The nanobody covered a largely helical face of a ClbS/DfsB family four-helix bundle protein from Achromobacter. This surface combined a hydrophobic patch with a charged rim rich in arginine, and extended onto a strand, nearby loops and the N-terminus. All structures and outcomes here were computed, so real binding may behave differently.

Target sequence: MKLPASRQELLHNICNRHRQFRIEAATIRASLYRKTAEVGHAHRLRIDAATVLIDVMLWNTMILQLAAAGTRGAGAPYYSREAILDRVGRLTHPFRRNFTGSTLHNLHELTRLGQERVVGCVARHSDAALFAPSGERAETLGGQLQIFTGVAYANALSKLRAWKQAV

Starting nanobody: QVQLVETGGGLVQPGGSLRLSCAASGFDIEYNDMGWARQVPGKGLEWVSRIDIDGYTDYQDSVKGRFTISRDNAKSTVYLQMNSLKPEDTAVYYCAKRDIFFDYERPLWGQGTQVTVSS

Numbering runs sequentially along each chain rather than by an antibody scheme. At the start, the binder's CDR1 lay by target R17 and V151, its CDR2 by target M1, R81 and R137, and its CDR3 stretched from the helices to the strand around target R44. Each candidate was made from the working design, meaning the best so far, and compared with it.

## Candidate 1: G26P

G26P was predicted to be harmless, scoring about level with the starting nanobody. Neither glycine nor proline at this CDR1 position kept up any contact with the target. Proline restricts the backbone, and the loop apparently accepted that without benefiting. G26 stayed.

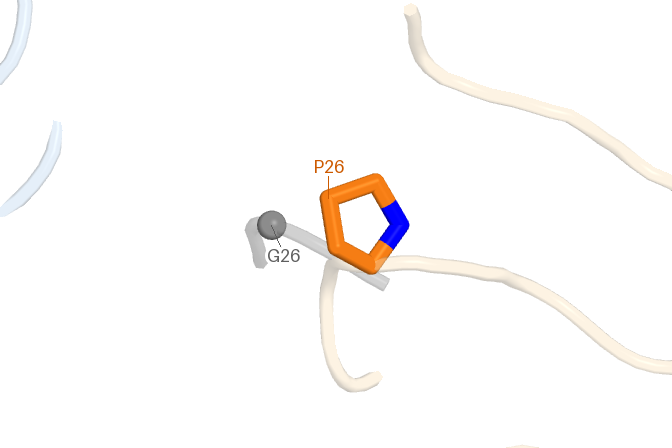
G26P is shown with the old residue gray and the new one orange; target residues, blue in the close-ups, are too distant to appear here. Throughout, dashed lines are the polar contacts of just the one model drawn; some don't hold up in repeat predictions, and the text doesn't count them.

## Candidate 2: N32Y+I53L+Y56F

N32Y+I53L+Y56F scored above the starting nanobody and became the working design. In CDR1, N32 had no regular partner, whereas the longer tyrosine just reached target N155 and S158. Its neighbour Y31 also gained packing against target M1.

The CDR2 substitutions preserved their contacts. Like isoleucine, L53 rested on target I147 and formed a backbone-to-backbone hydrogen bond with target M1. F56 lay against target R137 as tyrosine had, suggesting that this contact did not need the hydroxyl. With the substitutions made together, this comparison could not assign the gain to any one.

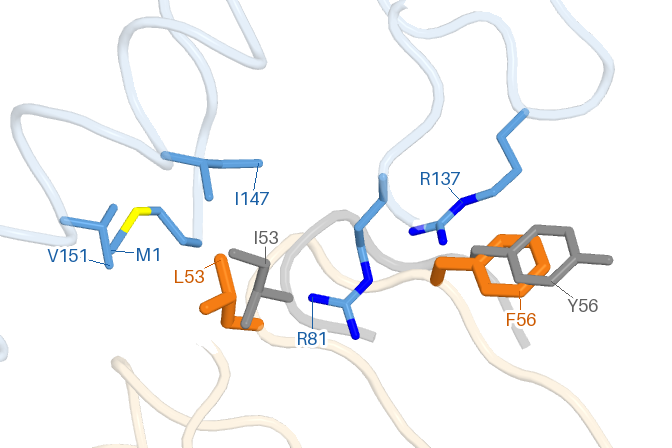
I53L and Y56F are shown with target M1, R81, R137, I147 and V151.

## Candidate 3: F102R

F102R was predicted to be harmful and was dropped. In CDR3, F102 had packed against target L45, I47 and K159. Arginine gave up those contacts and only grazed target E82 and D86, while binder F101 lost its backbone hydrogen bond to target W59. A positive side chain was probably a poor match for a site made of aliphatic residues and a lysine.

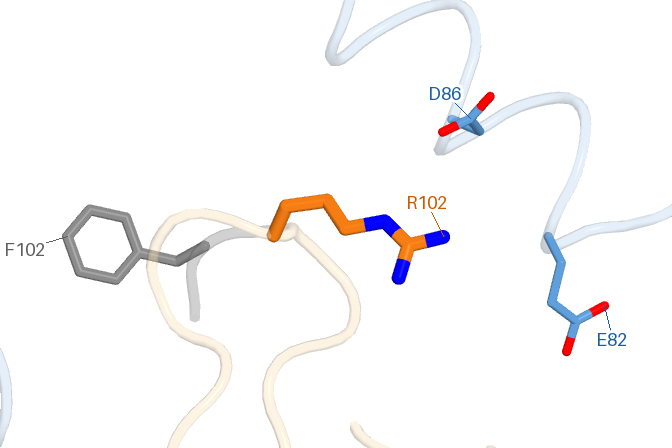
F102R is shown near target E82 and D86, with the earlier binder overlaid on the new pose.

## Candidate 4: Y32S

Y32S scored below the working design, so tyrosine stayed. Its light contacts with target N155 and S158 disappeared, and binder I100 came away from target L85. Serine kept a hydroxyl but was presumably too short to bridge the gap from CDR1 to that helix.

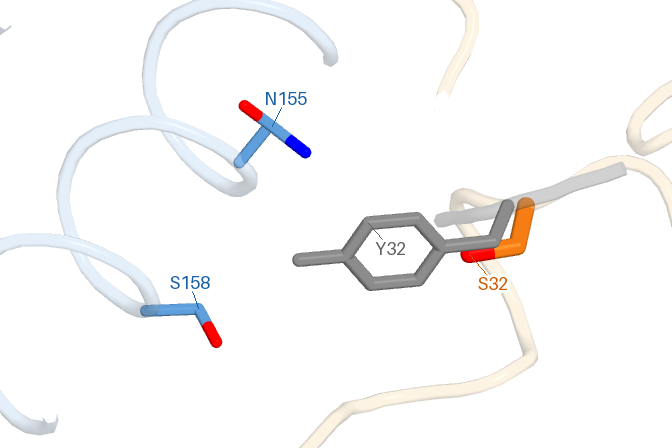
Y32S is shown beside target N155 and S158.

## Candidate 5: Y31Q+R50K+F101I

Y31Q+R50K+F101I scored far below the working design and was discarded. The nanobody could not be placed reliably, leaving only the old contacts to interpret. Y31 in CDR1 had packed against target M1, R17, V151 and A154. R50 in CDR2 had formed a salt bridge with target E82 while lying near the like-charged R137.

F101 in CDR3 had nestled among target W59, I147, F148, V151, A152 and N155. Losing aromatic rings from two well-packed sites was a plausible cause, although no substitution was tested separately.

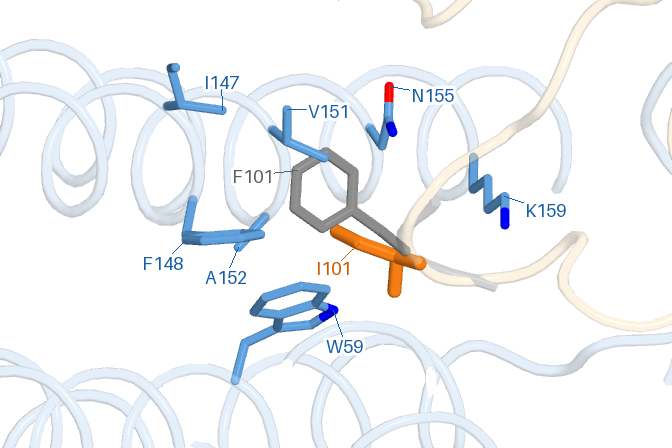
F101I is shown among target W59, I147, F148, V151, A152, N155 and K159.

## Candidate 6: Y32E+D33E+R106G

The combination Y32E+D33E+R106G was predicted to be harmful and was not kept. In CDR1, Y32 had brushed target N155 and S158, and D33 had formed a salt bridge with target R81. Neither glutamate found a lasting partner. In CDR3, R106 had leaned on target H43, while glycine only skimmed target H41 and R44.

The nanobody also moved, with binder D54 now pairing with target R81. Binder F101 lost its hydrogen bond to target W59, and binder L108 left target A42. The cost could have come from any of the substitutions or from the rearrangement they produced together.

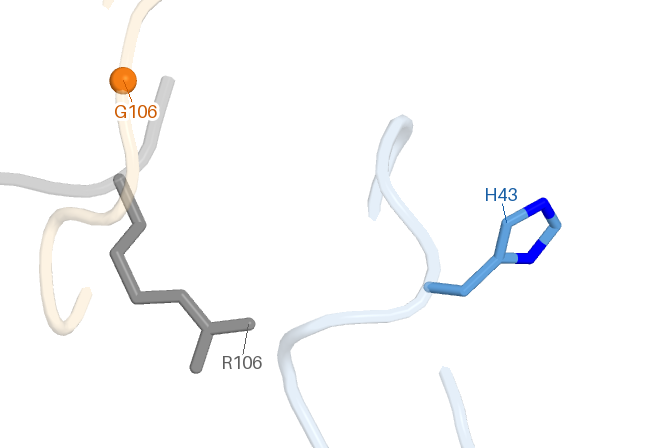
R106G is shown next to target H43.

## Candidate 7: I100F

I100F was predicted to be very harmful, and isoleucine was retained. This CDR3 residue had fitted against target R81, L85 and F148, but with phenylalanine no dependable binding arrangement emerged. Both side chains are hydrophobic, so size or shape was the likelier problem: a rigid ring may not fit where a compact, branched chain does.

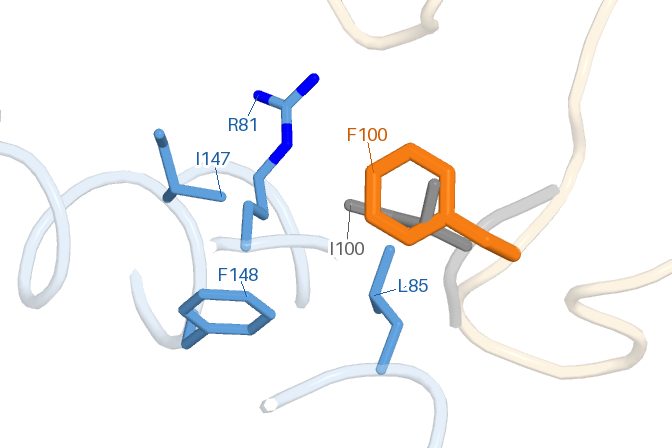
I100F is shown with target R81, L85, I147 and F148.

## Candidate 8: D54I

D54I scored about level with the working design and was not adopted. In CDR2, aspartate had formed a salt bridge with target R137 and packed against I147. Isoleucine lost the charge pair but lay against both target L3 and I147.

Elsewhere, binder Y104 gained contact with target L85, while the hydrogen bond from binder F101 to target W59 and the packing of binder L108 on target A42 disappeared. The gains and losses may have roughly cancelled.

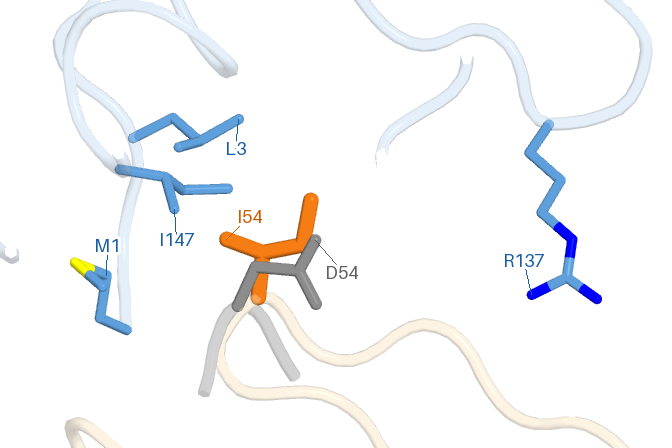
D54I is shown with target M1, L3, R137 and I147.

## Candidate 9: D52E

D52E was predicted to be helpful and joined the working design. Both acids at this CDR2 position packed against target R81 and formed salt bridges with R81 and R137, so the contacts alone did not explain the gain. Glutamate's extra methylene may have let the carboxylate meet the arginines at a more comfortable distance or angle.

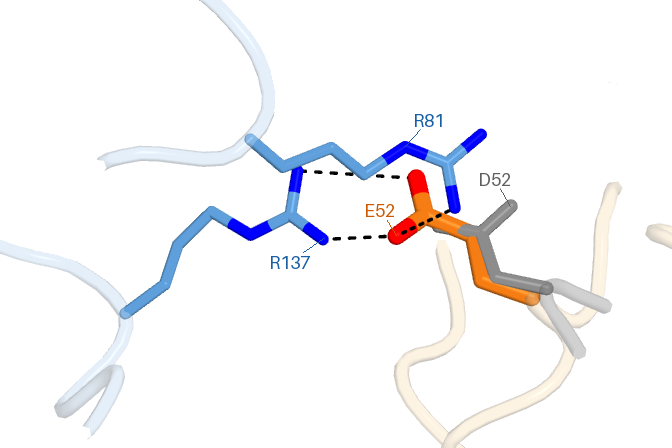
D52E is shown with target R81 and R137.

## Candidate 10: E52V+I100V+Y104Q

With E52V+I100V+Y104Q, the nanobody scored far below the working design, and none of the substitutions was kept. Its placement on the target was too uncertain to read new contacts. Valine at position 52 removed the charge that had paired with target R81 and R137. In CDR3, I100V shortened a side chain resting on target F148, and Y104Q replaced one that only grazed target R81. The lost salt bridges were a reasonable suspect, but their share could not be isolated.

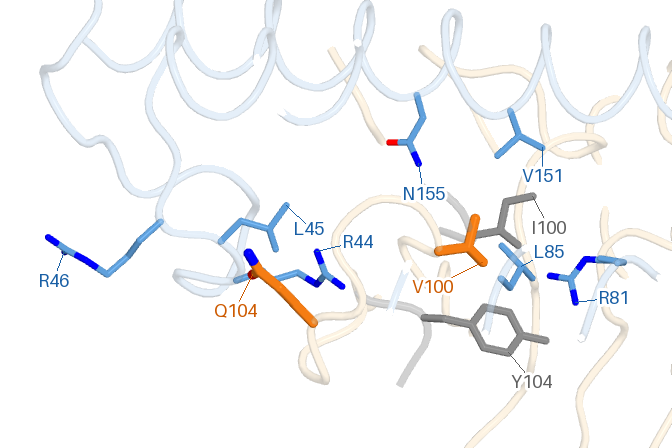
I100V and Y104Q are shown with target R44, L45, R46, R81, L85, V151 and N155.

## Candidate 11: D54I alongside E52

D54I, now made in the design carrying E52, scored below the working design and was set aside. Here D54 already touched target L3 and I147, so isoleucine added no new partner. Binder I100 lost contact with target F148, while binder R50 moved away from target R137. Binder L108 settled against target H41, and binder R106 against the like-charged target R44.

Isoleucine may have had less to offer once aspartate reached the same residues. A substitution that had been neutral in one background was unfavourable in an almost identical one.

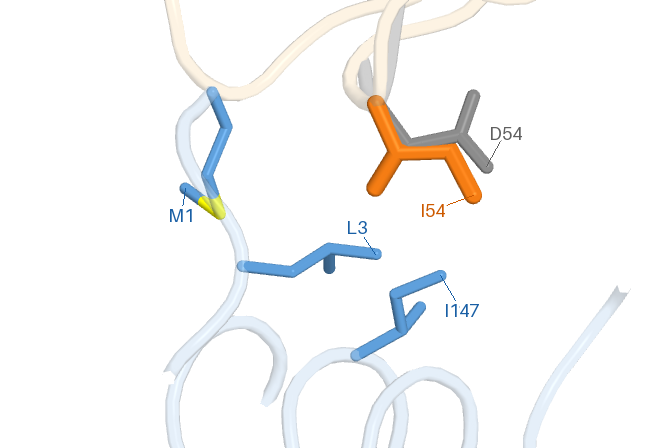
D54I is shown beside target M1, L3 and I147.

## Candidate 12: F56S

F56S was predicted to be harmful, so F56 remained. The CDR2 ring had packed against target R137, which serine hardly reached. Binder R50 also moved away from that arginine, but any relief of repulsion was evidently insufficient. Aromatic rings offer arginine a broad, flat surface, which would explain why tyrosine and phenylalanine both held this contact.

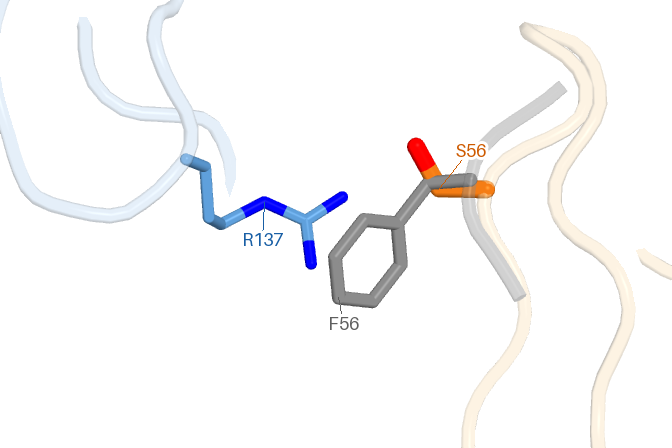
F56S is shown next to target R137.

## Candidate 13: Y31S+D99S+F101Y

Y31S+D99S+F101Y scored far below the working design and was rejected. No trustworthy pose was found. Binder Y31 had hydrogen-bonded to target R17 and packed against R17, V151 and A154. D99 in CDR3 had made a hydrogen bond to target N155 and a salt bridge with K159.

The serines removed a ring and a charge, while F101Y added a hydroxyl to a side chain that had sat in the largely hydrophobic site around target W59 and F148. Any of these could have contributed.

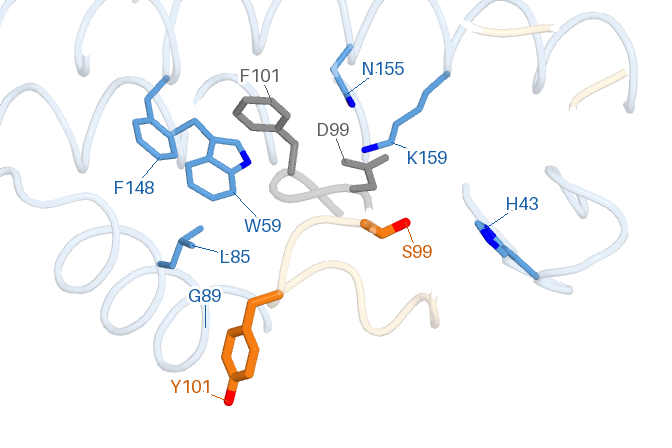
F101Y and D99S are overlaid on the earlier pose, with target residues including W59, F148, N155 and K159.

## Candidate 14: E30D+F56S+F102P

E30D+F56S+F102P was predicted to be strongly harmful and went no further. In a shifted pose, D30 in CDR1 kept glutamate's packing on target M1 and added a hydrogen bond to its backbone, while binder S56 hydrogen-bonded to target R137 in place of the ring's packing. Binder P102 touched target G89, abandoning L45, I47 and K159.

Binder D103 now paired with target R96 but approached the like-charged D55. Target V151 lost binder Y31 and gained binder I100, and binder L53 left target I147. The new polar contacts apparently could not replace the lost packing. F56S had already hurt alone, and proline may have added to the damage by reshaping CDR3.

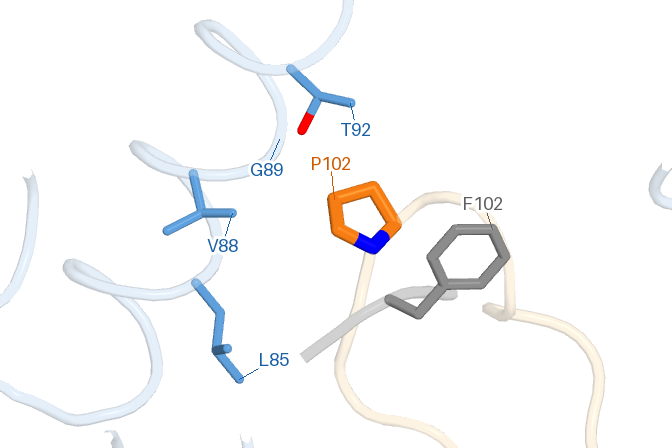
F102P is shown with target L85, V88, G89 and T92, with the earlier binder overlaid on the new pose.

## Candidate 15: Y31N+Y32F+P107L

The set Y31N+Y32F+P107L scored far below the working design and was dropped. Binder N31 retained the hydrogen bond to target R17 and contact with V151, but no longer packed against R17 or A154. Binder F32 brushed target N155 without reaching S158. In CDR3, L107 lightly touched target A42 as well as the H43 that proline had grazed.

Binder E30 gained a salt bridge with target R17, but binder I100 left target F148, and binder E52 and R98 approached like charges at target E82 and R81, respectively. Reduced packing at position 31 may have mattered, though its effect was not separated from the rest.

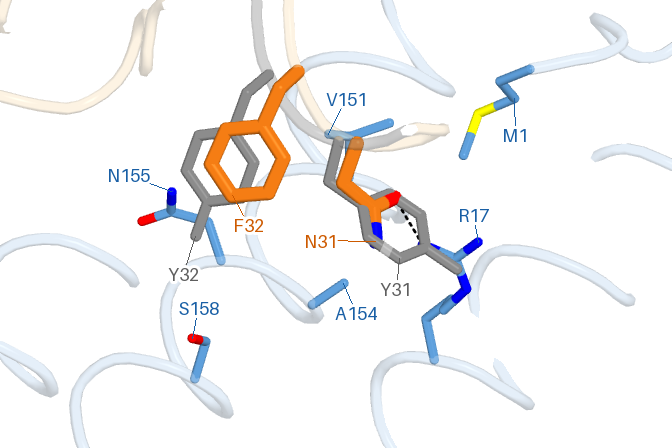
Y31N and Y32F are shown with target M1, R17, V151, A154, N155 and S158.

## Candidate 16: Y104R

Y104R scored above the working design and was carried forward. Tyrosine at this CDR3 position had only skimmed target R81, whereas arginine packed against target L85, plausibly through its long aliphatic stem. It formed no salt bridge, so charge pairing was not an evident explanation.

Binder Y32 also gained a hydrogen bond to target K159. These gains seemingly outweighed the loss of packing by binder D54 on target I147 and binder I100 on target F148, and the approach of binder E52 and R98 to like charges at target E82 and R81.

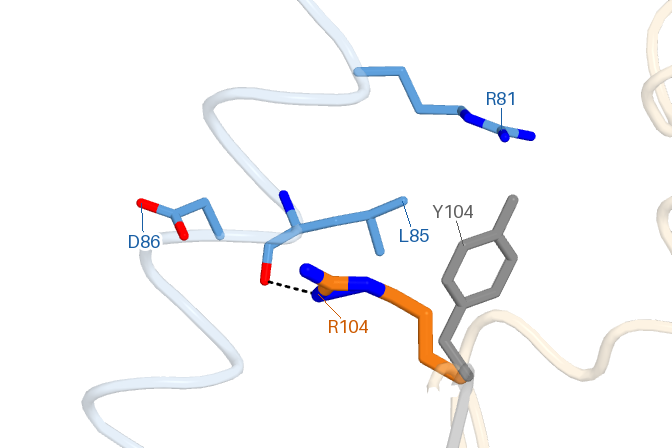
Y104R is shown with target R81, L85 and D86.

## Candidate 17: Y32N

Y32N, a return to the starting residue, was predicted to be harmful, and tyrosine was kept. Binder Y32 had packed against target N155 and hydrogen-bonded to K159, while asparagine held no consistent contact. Elsewhere, binder F102 lost target L45, binder D54 switched from target L3 to I147, and binder I100 and L108 regained target F148 and A42. Like Y32S, this single substitution suggested that the position benefited from tyrosine's reach.

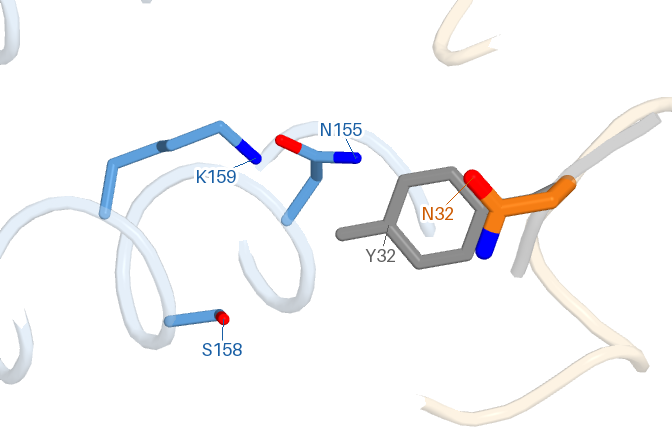
Y32N is shown with target N155, S158 and K159.

## The resulting design

The best design was candidate 16, carrying N32Y+D52E+I53L+Y56F+Y104R. It scored far above the starting nanobody, and its interface was predicted with confidence.

Final nanobody: QVQLVETGGGLVQPGGSLRLSCAASGFDIEYYDMGWARQVPGKGLEWVSRIELDGFTDYQDSVKGRFTISRDNAKSTVYLQMNSLKPEDTAVYYCAKRDIFFDRERPLWGQGTQVTVSS

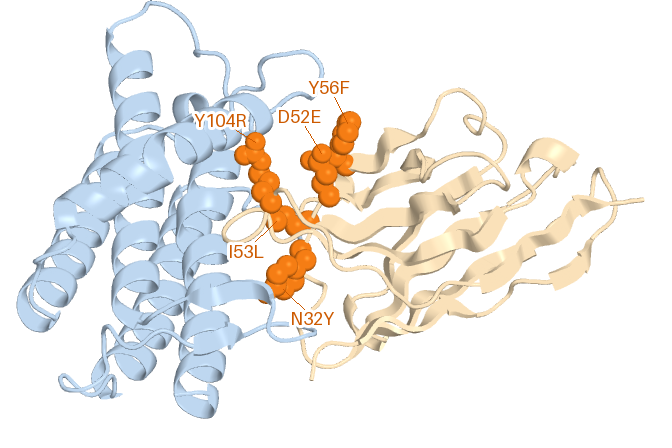
The whole complex is shown with the target pale blue, the binder pale orange and the side chains that differ from the start as orange spheres.

## What the predictions favoured for this target

The predictions favoured a hydrophobic CDR3 centre. Binder F101 lay among target W59, I147, F148 and V151, and binder F102 ended up against a patch including target L45, I47, V52 and W59. Beside them, position 100 did far better with isoleucine than with phenylalanine.

Around this centre, acids met the target's basic rim: binder D33 paired with target R81, E52 with R81 and R137, D99 with K159, and D103 with R44. Of these, only position 52 was tested alone, and it preferred glutamate to aspartate. Single substitutions also supported tyrosine at binder position 32, a ring at 56 against target R137, and arginine at 104 against target L85. The case for binder Y31 and F101 rested on their contacts and on combined substitutions.

The changes to avoid, by these predictions, were a bulky ring at binder position 100, arginine in place of F102, small polar residues at 32 or 56, and isoleucine at 54 once E52 was present.